The target is an IDEAL domain-containing protein from Bacillaceae, possibly just one domain of it. The site is a patch of beta strands and adjoining loops, and the binder is an antibody Fv.

Target sequence: MIGHYIAAESFEQPINCLCPGGGHSGLLSLQQGDIIEVLDNRKFTIARGWHYLIHINNHWFVYISEKDLEECSRKGQLLSPFDMDLEANYLQFKINEALDGGNESAFHLLTARLKELSGLKESLGNFVKYLPV

Starting design: VH: QVQLVQSGAELKKPGASVKLSCKASGYTFTSYWISWVKQATGQGLEWIGEINPGSGTTYYNEKFKGRATLTADKSTSTAYMELRSLRSEDSAVYFCAREDGGTGFGIWGTGTTVTVSS VL: DIQMTQSPSSLSASVGDRVTITCKASDHDDPVLAWYQQKPGQAPRLLISGASRLQTGVPSRFSGSGTGKDYTLTISSLQPEDFATYYCQQSMLYSVTFGGGTKVEIK

Predicted structure:
Amino acid sequence: MIGHYIAAESFEQPINCLCPGGGHSGLLSLQQGDIIEVLDNRKFTIARGWHYLIHINNHWFVYISEKDLEECSRKGQLLSPFDMDLEANYLQFKINEALDGGNESAFHLLTARLKELSGLKESLGNFVKYLPV
Amino acid sequence: QVQLVQSGAELKKPGASVKLSCKASGYTFTSYWISWVKQATGQGLEWIGEINPGSGTTYYNEKFKGRATLTADKSTSTAYMELRSLRSEDSAVYFCAREDGGTGFGIWGTGTTVTVSS
Amino acid sequence: DIQMTQSPSSLSASVGDRVTITCKASDHDDPVLAWYQQKPGQAPRLLISGASRLQTGVPSRFSGSGTGKDYTLTISSLQPEDFATYYCQQSMLYSVTFGGGTKVEIK
């Protein structure tokens, strides 16, 4: 799970309060294009298992459970660089298929998605390039 | 080289408003969050809120929500804090500070003294 | 709200002394923690970020440590320029709070 992910859509994610007396969840609100770095800082709780420290847009830190991170990834809400490359290749294949079949509506939808994905990849690249040391 | 230059001292009456400025130089203004911090005479530090000058996104300490407004002007590289409905307990030095990746405030302005007197 | 309880509120020490200042978080384990030095009439100066990462230009006699809720700033051999007030600060999602401060005075 360690590494950079980008939000492919806007979504809200319940998170655990790690405070004494617990029971309240915080709410993490992410917007499309938000970048999270999953850090090599982990802690275990009896109630929810392993948690990772994440760094959002080089700004806020929060702990999130491993299960919740995996679920966000499974839903396609968070994309790794590898996930984005795989989707870009798939979209290119489907675009070529739409061109060959004369399917204009599929072509427009697929090219719009590829453009959106390309914007997300550029944002992540710029973030990493200009990240303050 | 990197610096935050704050506006001069303010004398205000209760119920008035004040708008303080914080001009950034020596770095890319839109790349770093700006926080505002209050320090009353002889007291500790209290966080007011922060702004992303690039997006205009803000977060506020609940104690100041509804009375404080943070804004930024990209064209002049200047952040502003407006505090409304001033009370005597608002008399303080107000600092702006640049956040360094959420780990602390590495660059501070010199502070603006606000005095609220009846 | 995460409260940061800082102790002691003041202390007297001599040049050369080892000084230890503590901060305790009320709720969160492992907050992102910073330490500041402030002299009268000046803005705070960041000394340590991430609990233990010494900032550029800060003397090596300053160190930070801690885990969970308990954090320590140590000055290994106090110098004349170290008489100041020290603050801890935590930041986590949507919350920034400072400790109450520790005034270090010359004995």

All structures and outcomes here come from computation, not from measurement. Numbering runs sequentially along each chain rather than following an antibody scheme.

At the start, the heavy chain mainly meets target H55, H59 and W60, while the light chain lies along target W60 to Y63 and reaches K43. Each round mutates the best design so far, which I call the reference.

## Round 1: heavy T103R, light D29V/L93G

Heavy T103 rests on target F61, and light D29 forms a salt bridge with target K43. Light L93 contacts target L28, W60 and V62 and makes a backbone hydrogen bond with F61. Summary for this set: a predicted improvement, and it becomes the reference.

Heavy R103 still meets target F61, light V29 loses the salt bridge, and light G93 keeps only the backbone bond. The pose shifts, bringing heavy W33 onto target W60 and light P31 onto target L53. Removing the leucine may let the Fv settle better, though no mutation is isolated.

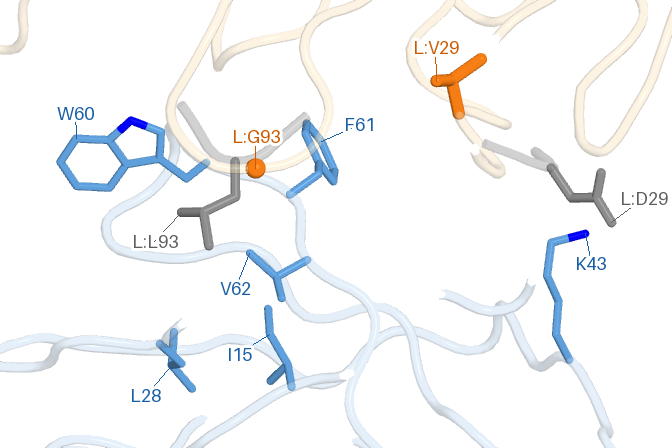
Light L93G/D29V with target K43, W60, F61 and V62; old side chains are gray, new ones orange and target residues blue. Dashes in these pictures mark polar contacts in a single prediction; the description keeps to bonds found in a majority of the models.

## Round 2: heavy G102R, light D27N/V32I

Heavy G102 grazes target H59 and F61, light D27 lies against target C17, and light V32 against target F61. My guess, from the prediction, is that these mutations leave binding about unchanged. The reference stays.

Heavy R102 packs against target H59 and F61, and light I32 keeps F61. However, light N27 makes only glancing contact, and heavy G101 loses its backbone bond to target H55. Gains and losses may cancel.

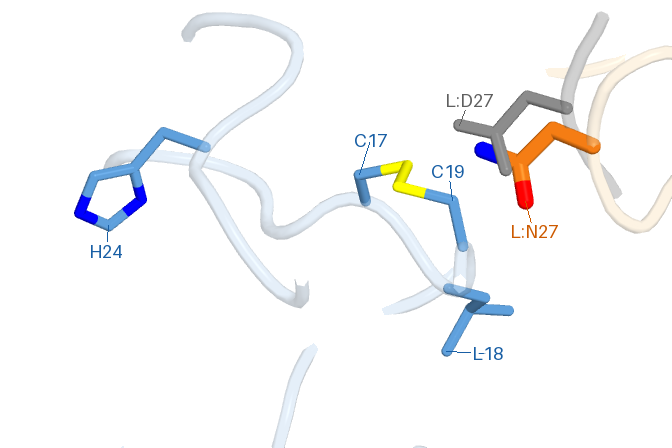
Light D27N with target C17, L18, C19 and H24.

## Round 3: heavy E99P/G102P/R103T, light Y94S

Heavy E99 contacts target H59, heavy G102 skims H59 and F61, heavy R103 meets F61, and light Y94 leans on target W60. The predicted call: far worse.

No reliable pose emerges, so there are no contacts to interpret. Two prolines might distort CDR-H3, since proline restricts the backbone.

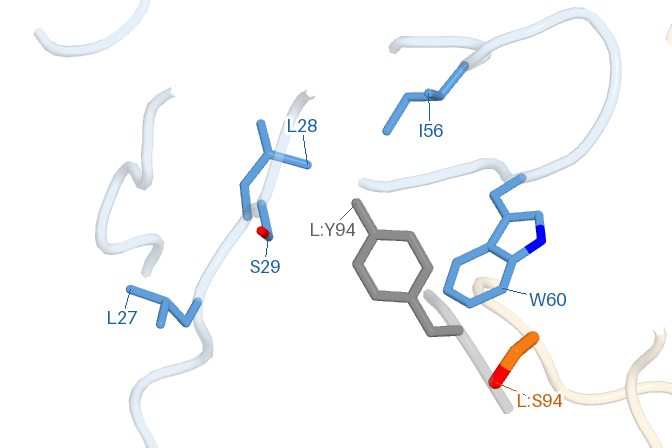
Light Y94S with target L27, L28, S29, I56 and W60.

## Round 4: heavy G101Y, light D30I/Y94T

Heavy G101 bonds through its backbone to target H55. Light D30 pairs with target K43 and has a backbone bond to Y63, while light Y94 touches target W60. Once these mutations are introduced, the predicted interaction weakens sharply.

The Fv cannot be placed with confidence. Losing both a salt bridge and an aromatic contact is a plausible cause.

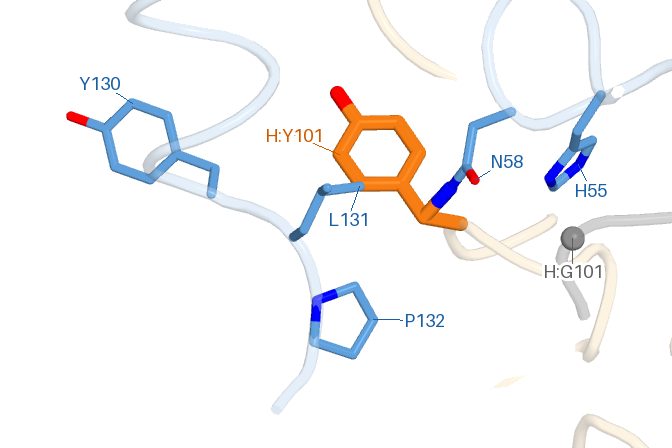
Heavy G101Y with target H55, N58 and P132.

## Round 5: heavy G101A, light D30I/M92F

Heavy G101 holds target H55, light D30 holds target K43 and Y63, and light M92 nestles among target L53, F61, V62 and Y63. Summary for this trio: a large predicted setback.

Again the pose is uncertain. Light D30I is shared with round 4, which makes it a suspect, but a rigid phenylalanine may also fit poorly where flexible methionine sits.

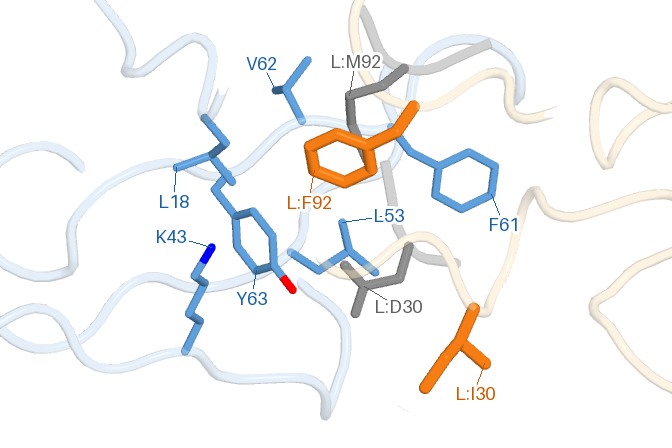
Light M92F/D30I with target K43, L53, F61 and Y63.

## Round 6: heavy W33Y/E99R, light S52T/Y94S

Heavy W33 covers target H59 and W60, heavy E99 touches H59, and light Y94 touches W60. Light S52 has no lasting contact. Going by the model, my guess is that this combination greatly weakens binding.

Without a dependable pose, the cause stays open. Reversing the charge beside target H59 and removing the light Y94 ring are both candidates.

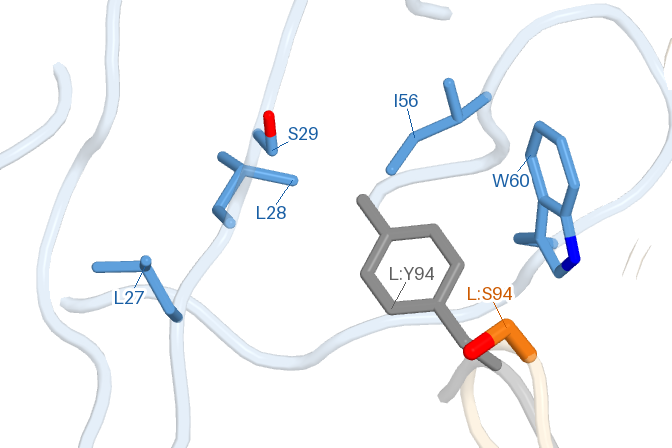
Light Y94S, overlaid on the reference pose, with target L28, I56 and W60.

## Round 7: heavy T57S, light V32T/S91H/S95T

Of these residues, only light V32 steadily touches the target, at F61. The predicted call: better, and all four mutations carry forward.

Light T32 keeps target F61, and light H91 brushes target H59, W60 and F61. Heavy G102 gains a backbone bond with target H59, light P31 reaches F61, and light Y94 bonds to the backbone of target S29, although light M92 leaves target L53. The benefit may come from small adjustments across the loops.

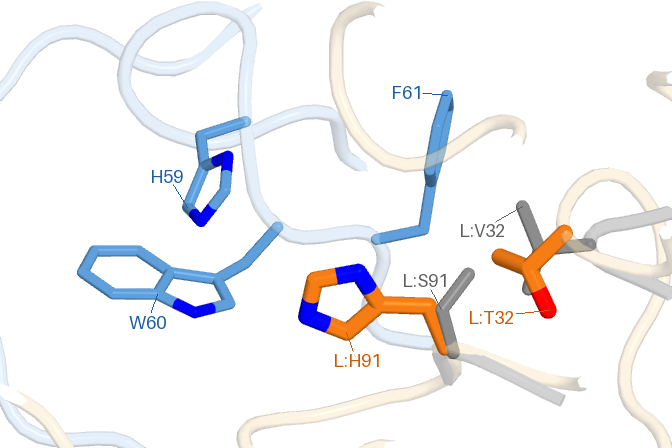
Light V32T/S91H with target H59, W60 and F61.

## Round 8: heavy W33Y, light P31M

Heavy W33 sits against target H59 and W60, and light P31 against target L53 and F61. Once this pair is introduced, the modelled interaction strengthens, giving a new reference.

Heavy Y33 keeps the same partners, while light M31 extends to target L39 as well. CDR-L1 trades its contacts with target L18 for others: light D27 forms a salt bridge with target K43, and light H28 and D30 gain contacts with target Y63. The new backbone bond at heavy G102 disappears. Methionine probably covers the hydrophobic patch more fully, but the two mutations cannot be separated.

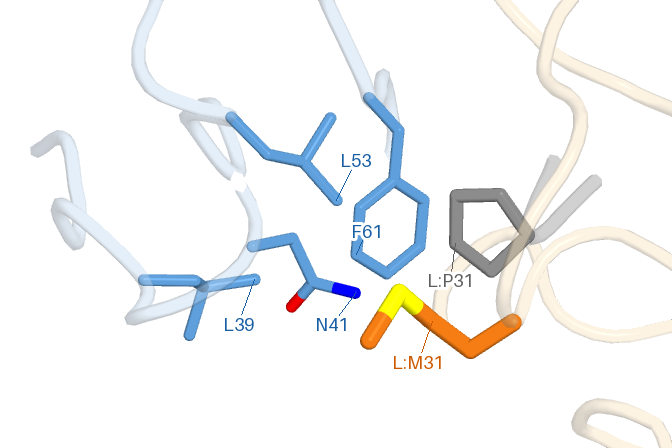
Light P31M with target L39, N41, L53 and F61.

## Round 9: heavy I34M, light M31V/Y94S/T95S

Light M31 spans target L39, L53 and F61, and light Y94 lies on target W60 and V62. The other two residues make no steady contact. Summary for these four: a predicted setback.

Light V31 reaches only target F61, and light S94 hardly meets W60. Heavy E50 also loses its packing against target H59 and its hydrogen bond to W60. The shorter side chains seem to leave hydrophobic surface uncovered.

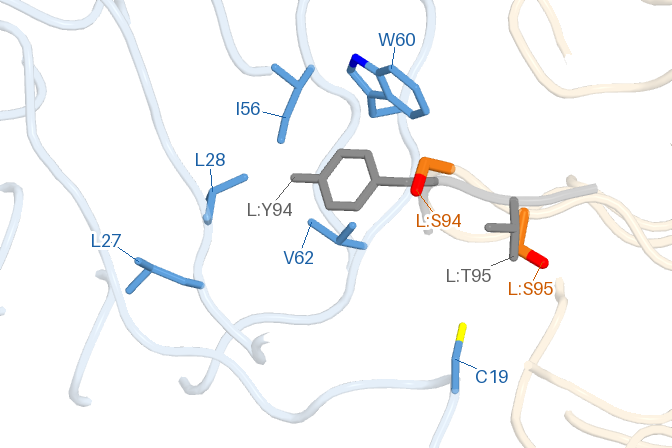
Light Y94S/T95S with target L28, I56, W60 and V62.

## Round 10: heavy G101Y, light G93F

Both glycines make backbone hydrogen bonds, heavy G101 to target H55 and light G93 to target F61. My guess, following the computation, is that this pair weakens binding a great deal.

Both bonds survive. Heavy Y101 even adds target N58 and P132, and light F93 adds target I15 and V62, while heavy E50 loses packing against target H59. The contacts do not explain so large a drop; the loops may need glycine's small size or backbone freedom.

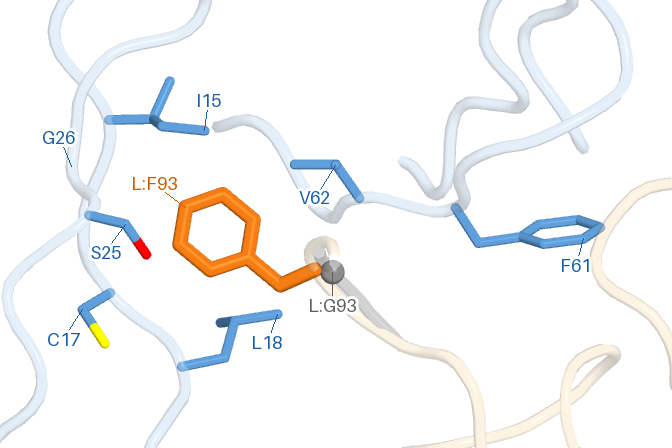
Light G93F with target I15, F61 and V62.

## Round 11: heavy Y32E/E50I, light M92P

Heavy Y32 grazes target P132, heavy E50 hydrogen-bonds to target H59 and W60, and light M92 contacts target L53, F61 and Y63. The predicted call: far worse.

The pose moves. Heavy I50 merely rests on target W60, heavy E32 and light P92 have no stable partners, and light D27 loses its salt bridge. Isoleucine cannot replace glutamate's hydrogen bonds, nor proline methionine's reach, and both losses likely matter.

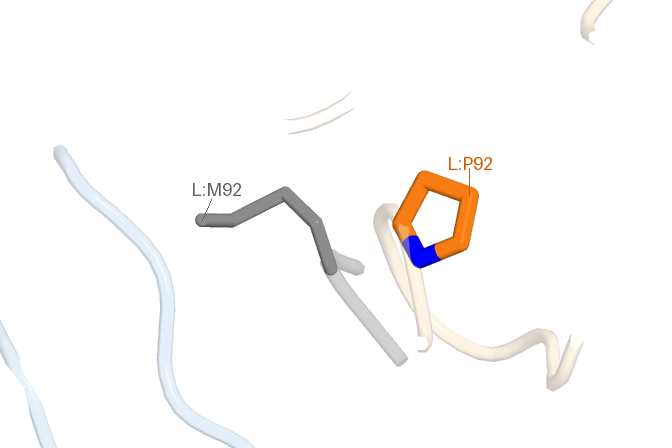
Light M92P, with the old binder overlaid on the new pose and no target residue near enough to draw.

## Round 12: heavy S31K, light Y94T

Heavy S31 has no steady partner, while light Y94 covers target W60 and V62. With these mutations in place, the predicted interaction weakens.

Heavy K31 stays unengaged, light T94 only skims target W60, and heavy E50 loses the same contacts as in round 9. This suggests that the tyrosine also supports the neighbouring heavy-chain contacts.

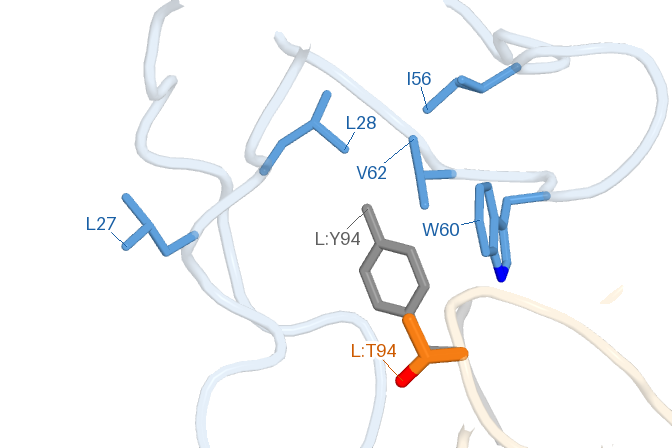
Light Y94T with target L28, I56, W60 and V62.

## Round 13: heavy Y32K/Y33W/G101N, light T32V

Heavy Y32 brushes target P132, heavy Y33 meets target H59 and W60, heavy G101 bonds to target H55, and light T32 touches target F61. Summary for this group: a predicted setback.

Those contacts persist, and heavy N101 adds a hydrogen bond to target N58. The salt bridge with target K43 passes from light D27 to light D30, and packing against target Y63 thins. That loss, or replacing the glycine, may outweigh the new bond.

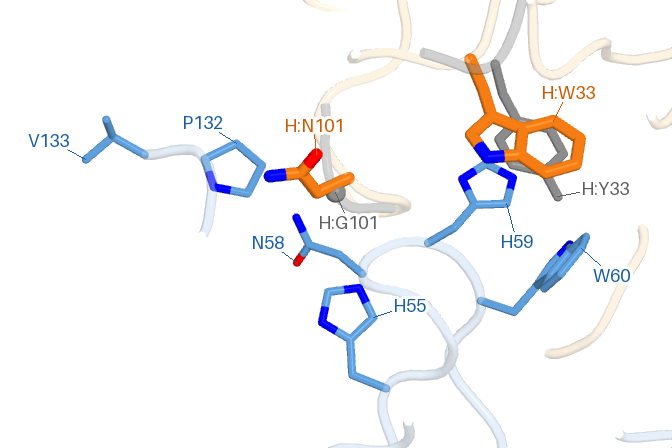
Heavy G101N/Y33W with target H55, N58, H59 and W60.

## Round 14: heavy D100V/G101Q, light M92I

Heavy D100 lacks a steady contact, heavy G101 bonds to target H55, and light M92 spans target L53, F61 and Y63. My guess from the model is that these mutations weaken binding.

Heavy V100 remains unengaged, and heavy Q101 keeps the bond while adding target N58. Light I92 retains only target F61, and light D30 stops packing against Y63. Branched isoleucine probably lacks the reach needed here.

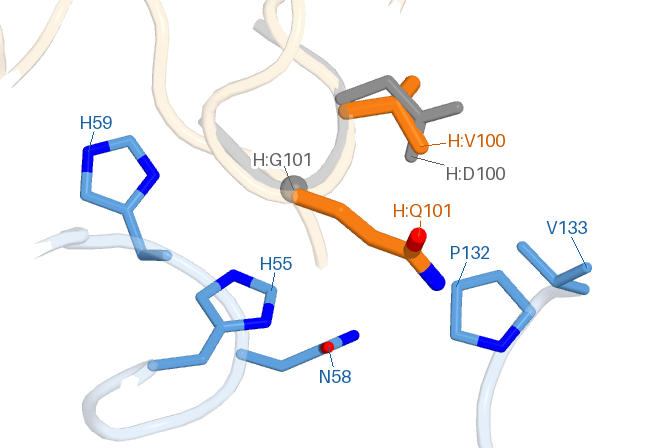
Heavy G101Q/D100V with target H55, N58, H59 and P132.

## Round 15: heavy G102L, light Y94F

Heavy G102 lightly touches target N58, H59 and F61, and light Y94 rests on target W60 and V62. The predicted call: far worse.

Heavy L102 meets target F61 and light F94 keeps W60, but the pose shifts. Heavy Y59, G101 and R103 lose their contacts with target W60, H55 and F61, respectively. Bulk alone is a doubtful explanation, since heavy G102R is tolerated in round 2. Leucine's shape or the missing tyrosine hydroxyl could be responsible.

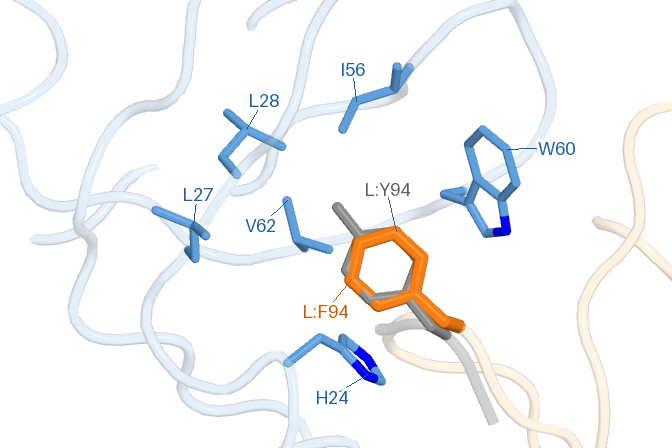
Light Y94F with target H24, L28, W60 and V62.

## Round 16: heavy G101T, light D30T/T32F

Heavy G101 bonds to target H55, light D30 packs and hydrogen-bonds with target Y63, and light T32 touches target F61. Once these mutations go in, the computed interaction weakens severely.

No trustworthy pose results. Crowding beside target F61 is possible, as is disruption of either loop.

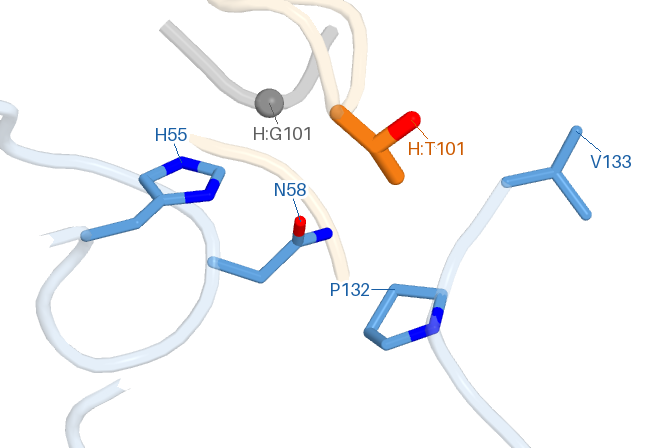
Heavy G101T, overlaid on the reference pose, with target H55, N58, P132 and V133.

## Round 17: heavy D100L, light Y94Q

Heavy D100 has no regular partner, and light Y94 contacts target W60 and V62. Summary for this pair: a predicted setback.

Heavy L100 finds no partner either, and light Q94 only grazes target L18 and W60. Heavy Y33 loses target W60, and heavy E50 loosens as in rounds 9 and 12. Glutamine apparently cannot stand in for the ring.

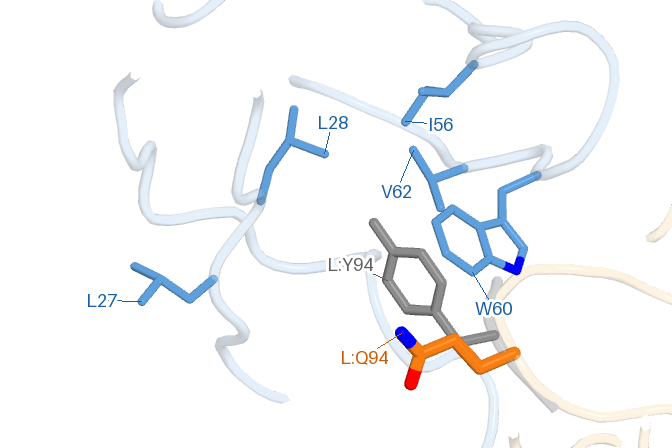
Light Y94Q with target L28, I56, W60 and V62.

## What the predictions favor

The best design is the round 8 reference, which has a confidently modelled interface and is predicted to be far better than the start. It carries heavy W33Y/T57S/T103R and light D29V/P31M/V32T/S91H/L93G/S95T.

Final design: VH: QVQLVQSGAELKKPGASVKLSCKASGYTFTSYYISWVKQATGQGLEWIGEINPGSGSTYYNEKFKGRATLTADKSTSTAYMELRSLRSEDSAVYFCAREDGGRGFGIWGTGTTVTVSS VL: DIQMTQSPSSLSASVGDRVTITCKASDHVDMTLAWYQQKPGQAPRLLISGASRLQTGVPSRFSGSGTGKDYTLTISSLQPEDFATYYCQQHMGYTVTFGGGTKVEIK

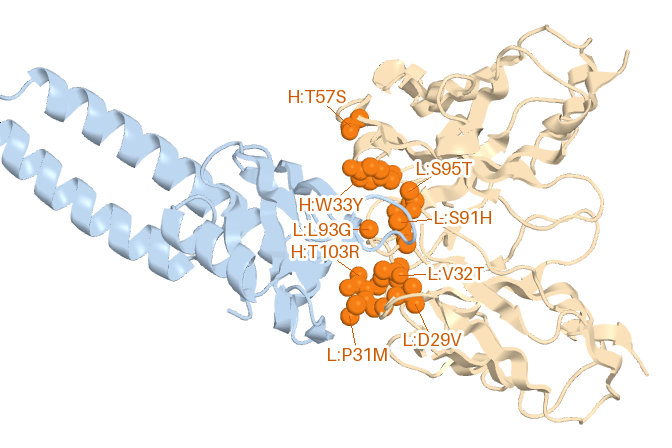
The whole final complex, with the target pale blue, the binder pale orange and side chains that differ from the start as orange spheres.

The predictions favor a binder built around the target strand from H59 to Y63. At target H59 and W60, that means aromatic packing from heavy Y33, heavy Y59 and light Y94, plus hydrogen bonds from heavy E50. Target F61 is flanked by heavy R103 and light T32, while long, flexible methionines at light 31 and 92 cover it together with target L39, L53 and Y63. At the edge, acidic light D27 and D30 engage target K43 and Y63, with light H28 packed against both. Glycine is favored at heavy 101 and light 93, where the backbone does the bonding.

The predictions disfavor adding side chains at those glycines, replacing light Y94 or M92, shortening light M31, and removing the acids at heavy E50, heavy E99 or light D30. These mutations all come in combinations, so each warning is an inference, best supported where it recurs, as at heavy G101 and light Y94.